Biochemist: The target is a PRD domain-containing protein from Lacticaseibacillus paracasei, and the binder is a nanobody. Both are numbered sequentially along the chain.
Target: MRLVDQYLVRTVGERDSEMFLIHLSVALERSHKQEPVDALPDNLWAEVTADPAYQKALSIWQHVAASRPVEFSDFETRYIIMHLVNILRRG
Starting nanobody, our first template: QVQLVETGGGLVQAGGSLRLSCAASGRTFSLYAMAWFRQAPGTEREFVALILSDGRTNYADSVKGRFVISRDNDKNMAYLQMNSLKSEDTAIYYCGAGYGRDEGFLVDRLDYLYWGQGTQVTVSS
Every structure and outcome we discuss is a model's computed view of the interface, not a laboratory measurement. First edit: R101G, in CDR3. Is the R101G variant going to bind the target worse?

Structural biologist: In the template, R101 forms a salt bridge with the target's E76 and lies against its Y79, but it also sits near the target's R30, a like charge. The prediction is yes, worse, so the template stays. The model doesn't settle on a placement for G101. A likely factor is that glycine has no side chain to cover Y79.

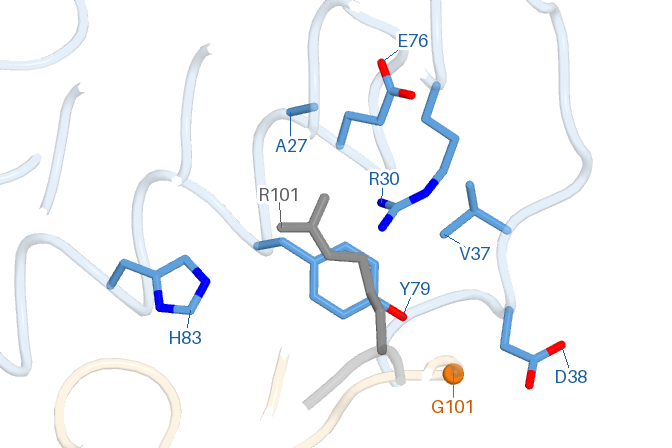
Close-up of R101G, with the old side chain in gray, the new one in orange, and target residues A27, R30, V37, D38, E76, Y79 and H83 in blue. Each close-up shows one of several predicted models, with close polar atoms joined by dashes; the text goes by what most predictions agree on, which may be fewer bonds.

Biochemist: Good or bad for binding: Y32W+L113I? That is one edit in CDR1 and one in CDR3.

Structural biologist: Y32 rests on the target's L44 and hydrogen-bonds to its E47. L113 uses its backbone to hydrogen-bond to the target's R89. The pair is predicted to be bad for binding, and the template is unchanged. Neither new residue gets a reliable position, so the contacts don't explain the result or say which edit matters more.

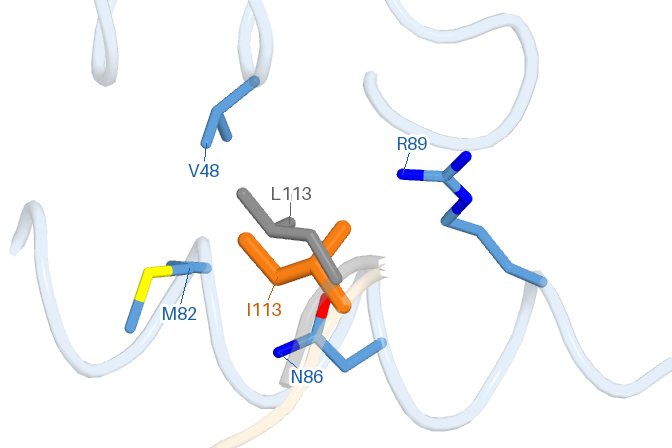
Close-up of L113I, the variant laid onto the earlier design's pose, with target residues V48, M82, N86 and R89.

Biochemist: Next, three CDR3 edits together: R101M+L110Q+Y114W. Had the designers chosen them, would the binder have held onto the target more firmly?

Structural biologist: R101 has the contacts I described. L110 is buried among the target's M19, F20, H23, H83 and I87, with a backbone hydrogen bond to N86. Y114 hydrogen-bonds to the target's E47. The computed answer is no, less firmly, and the template stays. The new side chains can't be placed with confidence. Polar glutamine probably suits the greasy surroundings of L110 poorly, but the three edits can't be separated.

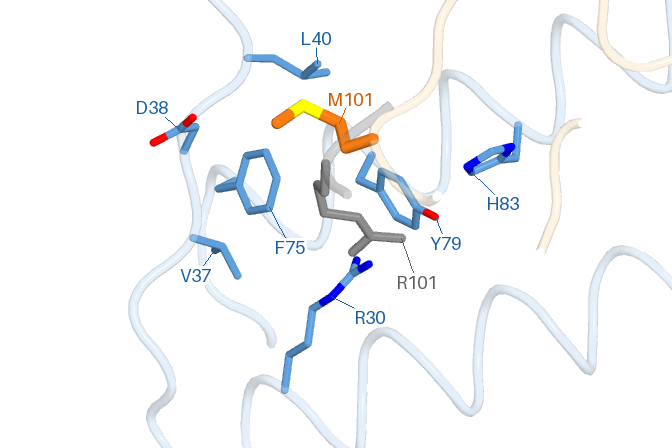
Close-up of R101M, with target residues R30, V37, D38, L40, F75, Y79 and H83.

Biochemist: Now L113D alone. How does the binder compare with the template in its binding to the target?

Structural biologist: L113 offers that backbone hydrogen bond to the target's R89, near the nonpolar side chain of M82. The variant is predicted to bind worse than the template, which remains in place. D113 has no dependable pose. My inference is that a charged side chain is a poor match for the nonpolar surface here, even with R89 close by.

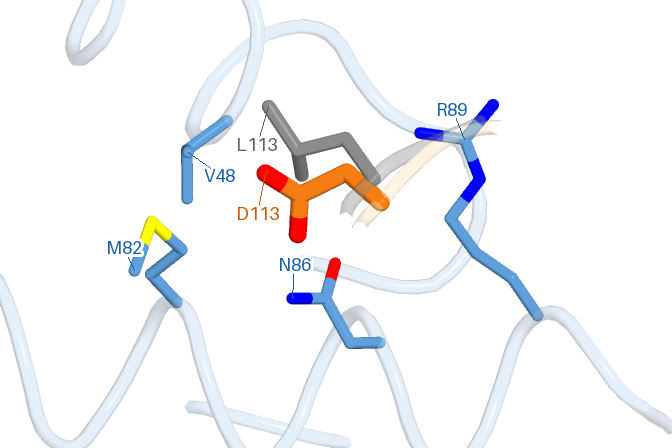
Close-up of L113D, the variant laid onto the earlier design's pose, with target residues V48, M82, N86 and R89.

Biochemist: Say what Y32K+R101P does to the interaction with the target.

Structural biologist: Y32 starts with L44 and E47 of the target, and R101 with E76 and Y79, near R30. In the prediction, the pair tightens the interaction by a large margin, so this design becomes the template. K32 now forms a salt bridge with the target's D38. P101 packs against R30 and Y79, and its backbone hydrogen-bonds to that of D38. Swapping an arginine near R30 for an uncharged residue may help, as may the new lysine-aspartate pairing, but the edits arrive together and share the credit.

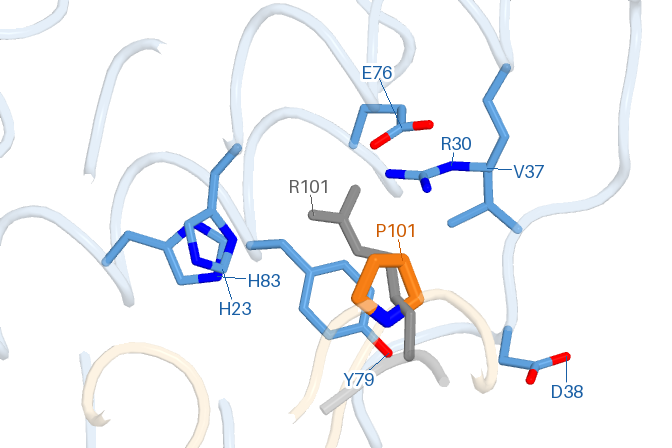
Close-up of R101P, with target residues H23, R30, V37, D38, E76, Y79 and H83.

Biochemist: On that new template, is the D102Q+L110F+Y114W variant going to bind the target worse?

Structural biologist: D102, in CDR3, forms a salt bridge with the target's R30. L110 fills its pocket of M19, H23, H83 and I87, and Y114 packs on L44 and E47 while hydrogen-bonding to E47. Yes, much worse, according to the prediction, and the template holds. None of the three replacements has a trustworthy pose. Neutral glutamine can't keep a salt bridge with R30, which is one plausible cost among three edits.

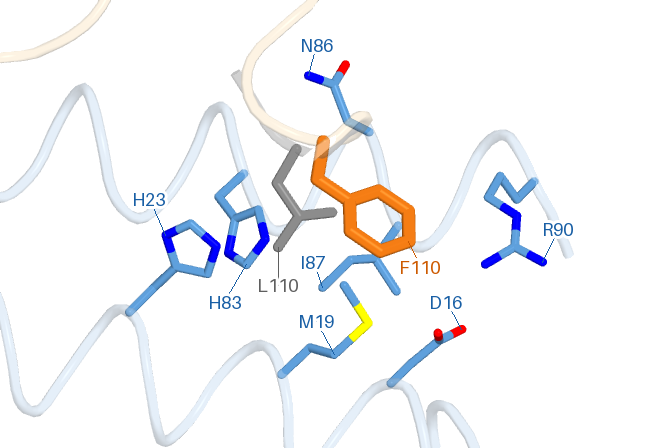
Close-up of L110F, with target residues D16, M19, H23, H83, N86, I87 and R90.

Biochemist: Good or bad for binding: L110S+Y114K?

Structural biologist: These are the same two template residues, L110 in its mostly nonpolar pocket and Y114 against L44 and E47. The model calls the pair bad, by a wide margin, and the template stays. S110 keeps the backbone bond to N86 and gains hydrogen bonding to H83, but it loses its packing on M19 and H23. K114 makes a salt bridge with E47. Serine is probably too small and polar to replace leucine, and the gained polar contacts evidently don't compensate.

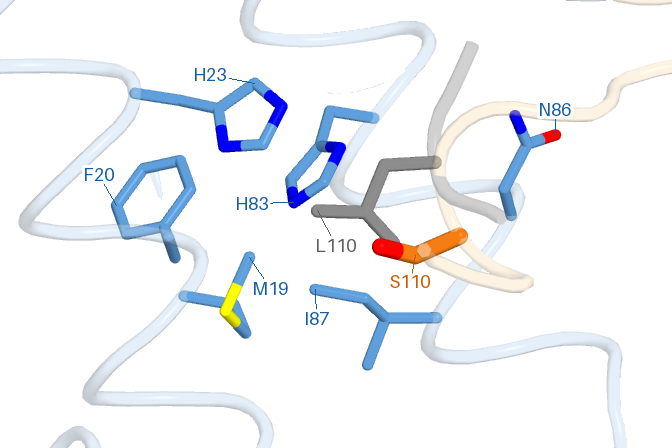
Close-up of L110S, with target residues M19, F20, H23, H83, N86 and I87.

Biochemist: Had the designers chosen F29V+L110F+D111T, would the binder have held on more firmly?

Structural biologist: F29, in CDR1, only grazes the target's N43 and L44. L110 is in its pocket, and D111 hydrogen-bonds to H83. The predicted answer is no, far less firmly, so the template is kept. V29 makes no lasting contact. F110 shifts toward D16 and R90, leaving M19 and H23, while T111 keeps only glancing contacts. Phenylalanine may be too bulky for the leucine's place, though the other edits could contribute.

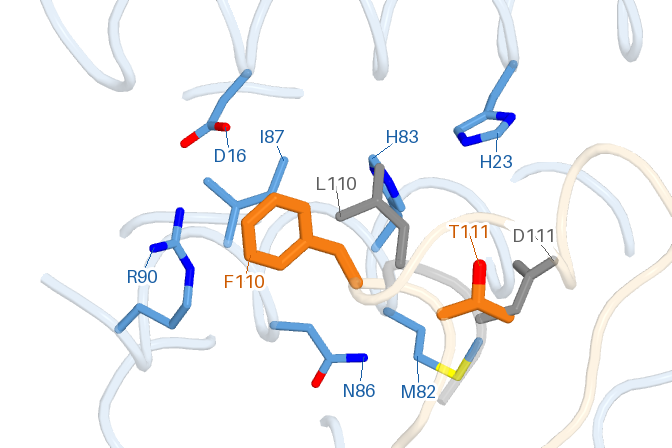
Close-up of L110F and D111T, with target residues D16, H23, M82, H83, N86, I87 and R90.

Biochemist: Following G100P+D102S+D108S, all in CDR3, how does the binder compare with the template?

Structural biologist: G100 has a backbone hydrogen bond to the target's Y79, D102 a salt bridge with R30, and D108 packs on M19 and H23 with a hydrogen bond to H23. The variant is predicted to bind worse, and the template stays. P100 merely brushes D38 and Y79. S102 keeps a hydrogen bond to R30 but not the charge pairing, a likely loss. S108 reproduces the old contacts of D108, so they offer no explanation.

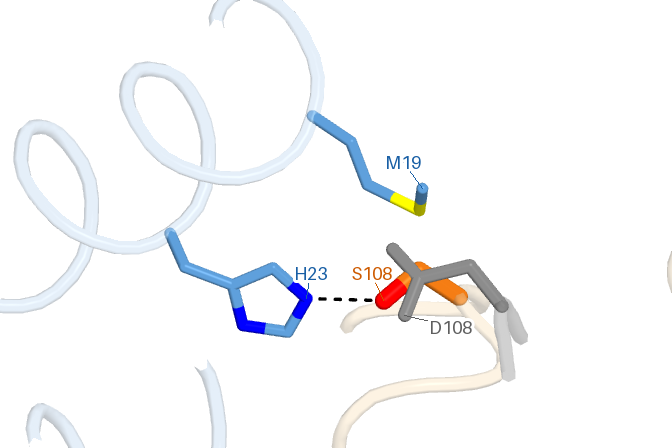
Close-up of D108S, with target residues M19 and H23.

Biochemist: Say what L31N+P101R+D111S does to the interaction.

Structural biologist: L31, in CDR1, has no steady contact with the target. P101 packs on R30 and Y79 and pairs with the backbone of D38, and D111 hydrogen-bonds to H83. The prediction is that the trio loosens the interaction greatly, so the template is retained. No new side chain is placed confidently. P101R brings a positive charge back near R30, which may hurt, but the edits aren't tested apart.

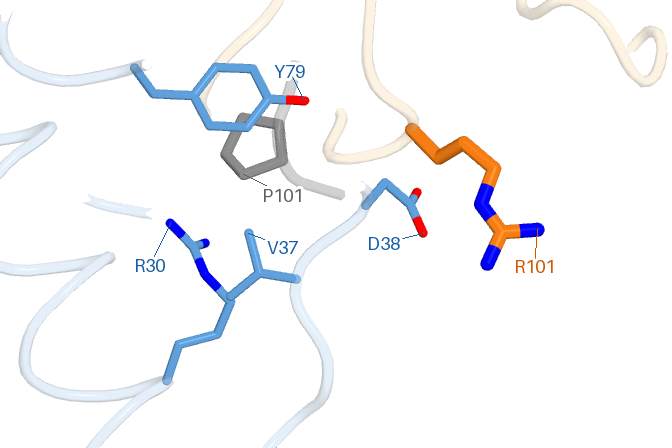
Close-up of P101R, the variant laid onto the earlier design's pose, with target residues R30, V37, D38 and Y79.

Biochemist: Back to position 113, with L113W alone. Is this variant going to bind the target worse?

Structural biologist: In this template, L113 packs on the target's L44 and M82 and keeps its backbone bond to R89. The prediction is no, better, and this design becomes the template. W113 covers L44, E47, V48, M82, V85, N86 and R89, adds a hydrogen bond to E47, and retains the backbone bond. The large aromatic side chain likely helps by covering more of this mostly nonpolar surface. As the only edit, it earns the credit.

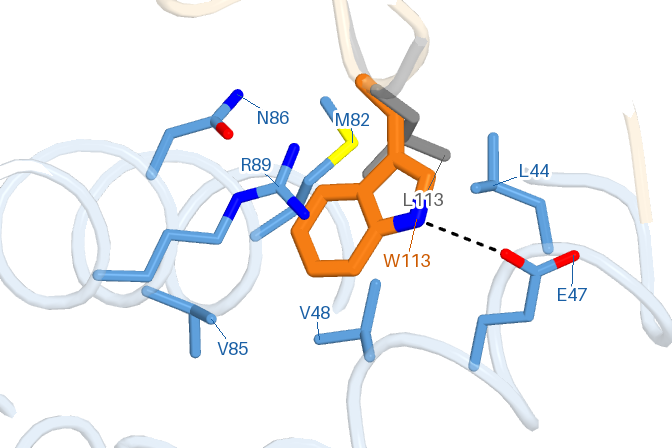
Close-up of L113W, with target residues L44, E47, V48, M82, V85, N86 and R89.

Biochemist: Good or bad for binding: G100T?

Structural biologist: G100 now only skims the target's Y79. The prediction is neither good nor bad, so the template doesn't change. T100 regains a backbone hydrogen bond to Y79, and the binder's Y99 newly packs on L44. Those gains evidently count for little by themselves.

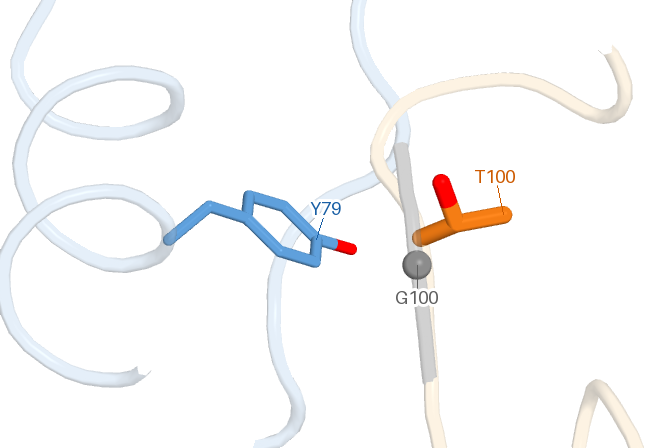
Close-up of G100T, with target residue Y79.

Biochemist: Had the designers chosen Y99F+L110I+Y114S, would the binder have held on more firmly?

Structural biologist: Y99, in CDR3, packs on the target's L40 and P41. L110 is in its pocket, and Y114 packs on L44 and E47 with its hydrogen bond to E47. No, less firmly, by the model's estimate, and the template remains. F99 keeps its packing and adds L44, and I110 keeps essentially all of the leucine's contacts. S114 loses steady contact altogether. That makes the small serine a natural suspect, but not a proven one.

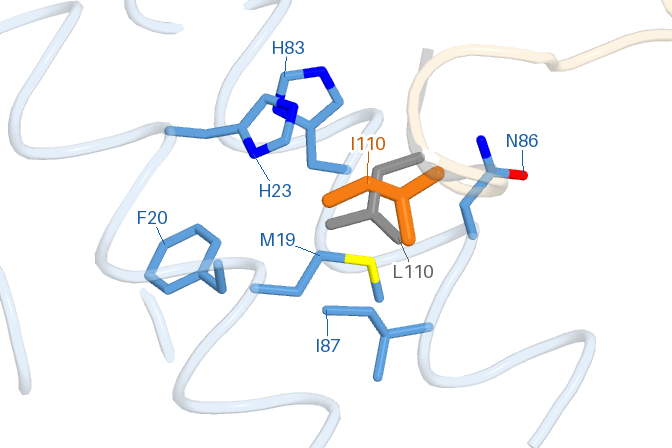
Close-up of L110I, with target residues M19, F20, H23, H83, N86 and I87.

Biochemist: Next, D54S+G100T+R109Y, with D54 in CDR2 and the others in CDR3. How does the binder compare with the template?

Structural biologist: D54 has no steady contact with the target, and G100 only skims Y79. R109 forms a salt bridge with D16 but sits near R90, a like charge. The variant is predicted to bind better, and it becomes the template. S54 still touches nothing steadily, and T100 has its backbone bond to Y79. Y109 hydrogen-bonds to D16 and packs on M19 and R90. Removing the arginine's repulsion with R90 may help. G100T made little difference alone, which points toward R109Y without isolating it.

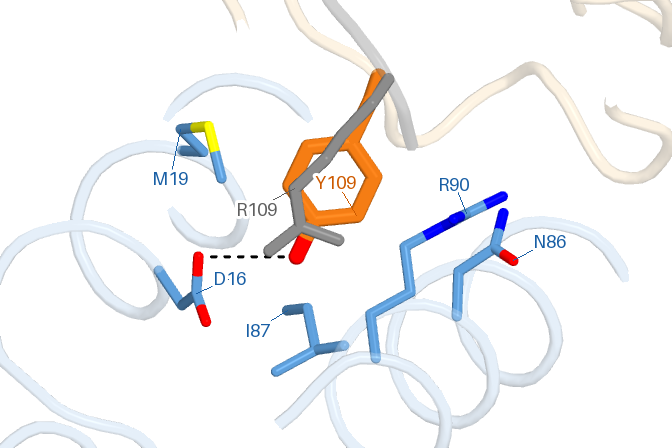
Close-up of R109Y, with target residues D16, M19, N86, I87 and R90.

Biochemist: Say what L110D+Y114F does to the interaction.

Structural biologist: L110 still packs on M19, H23, H83 and I87, and Y114 still has L44 and E47. The pair is predicted to loosen the interaction severely, so the template stays. D110 gains a salt bridge with R90, but it sits near D16, a like charge, and loses M19, H23 and H83. F114 keeps the packing but not the hydrogen bond to E47. A charge in the leucine's pocket is a likely problem, though both edits may matter.

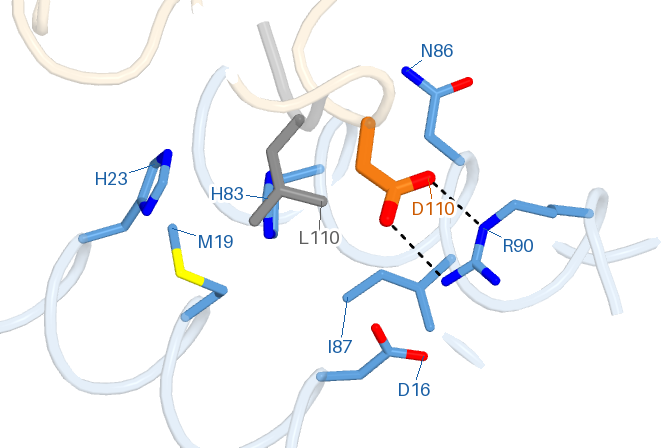
Close-up of L110D, with target residues D16, M19, H23, H83, N86, I87 and R90.

Biochemist: And W113Q alone: is it going to bind the target worse?

Structural biologist: W113 spans L44, E47, V48, M82, V85, N86 and R89, with hydrogen bonds to E47 and, through its backbone, R89. Yes, far worse, the model predicts, and the template is unchanged. Q113 packs only on L44 and M82, and both hydrogen bonds are gone. Glutamine is smaller, polar and not aromatic, so it probably can't cover the same surface.

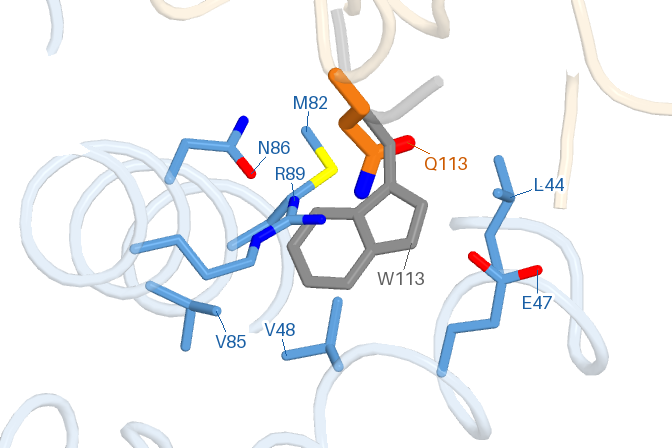
Close-up of W113Q, with target residues L44, E47, V48, M82, V85, N86 and R89.

Biochemist: Which design ranks best overall?

Structural biologist: The one carrying Y32K, D54S, G100T, R101P, R109Y and L113W, predicted to bind far better than the starting nanobody.
Best design: QVQLVETGGGLVQAGGSLRLSCAASGRTFSLKAMAWFRQAPGTEREFVALILSSGRTNYADSVKGRFVISRDNDKNMAYLQMNSLKSEDTAIYYCGAGYTPDEGFLVDYLDYWYWGQGTQVTVSS

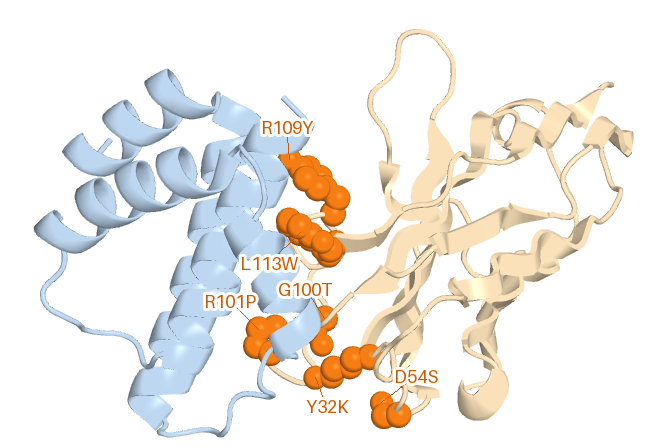
The whole final complex, target in pale blue and binder in pale orange, with the side chains that differ from the start shown as orange spheres.

Biochemist: So what does this target want from a binder?

Structural biologist: The predictions favor a CDR3-led interface. The clearest lesson is at 113, where single edits show tryptophan beating leucine, and aspartate and glutamine falling short: use a large aromatic there, against L44, V48, M82 and V85.

At 110, keep leucine among M19, H23, H83 and I87. Polar, charged and bulkier replacements all appear in losing designs, though always beside other edits. At 114, keep tyrosine for L44 and E47, with the same caution.

Near R30, the predictions favor an acidic residue at 102 and proline at 101, and advise against arginine or glycine at 101. K32 suits D38, but it came in together with P101. At 109, tyrosine looks preferable to arginine beside D16 and R90, again without an isolated test. D111 is worth keeping for H83, since both designs that replace it do much worse, though other edits accompany it each time.

Above all, don't trade a well-filled nonpolar contact for one new polar bond: S110, K114 and D110 all gain such bonds in designs predicted to bind far worse.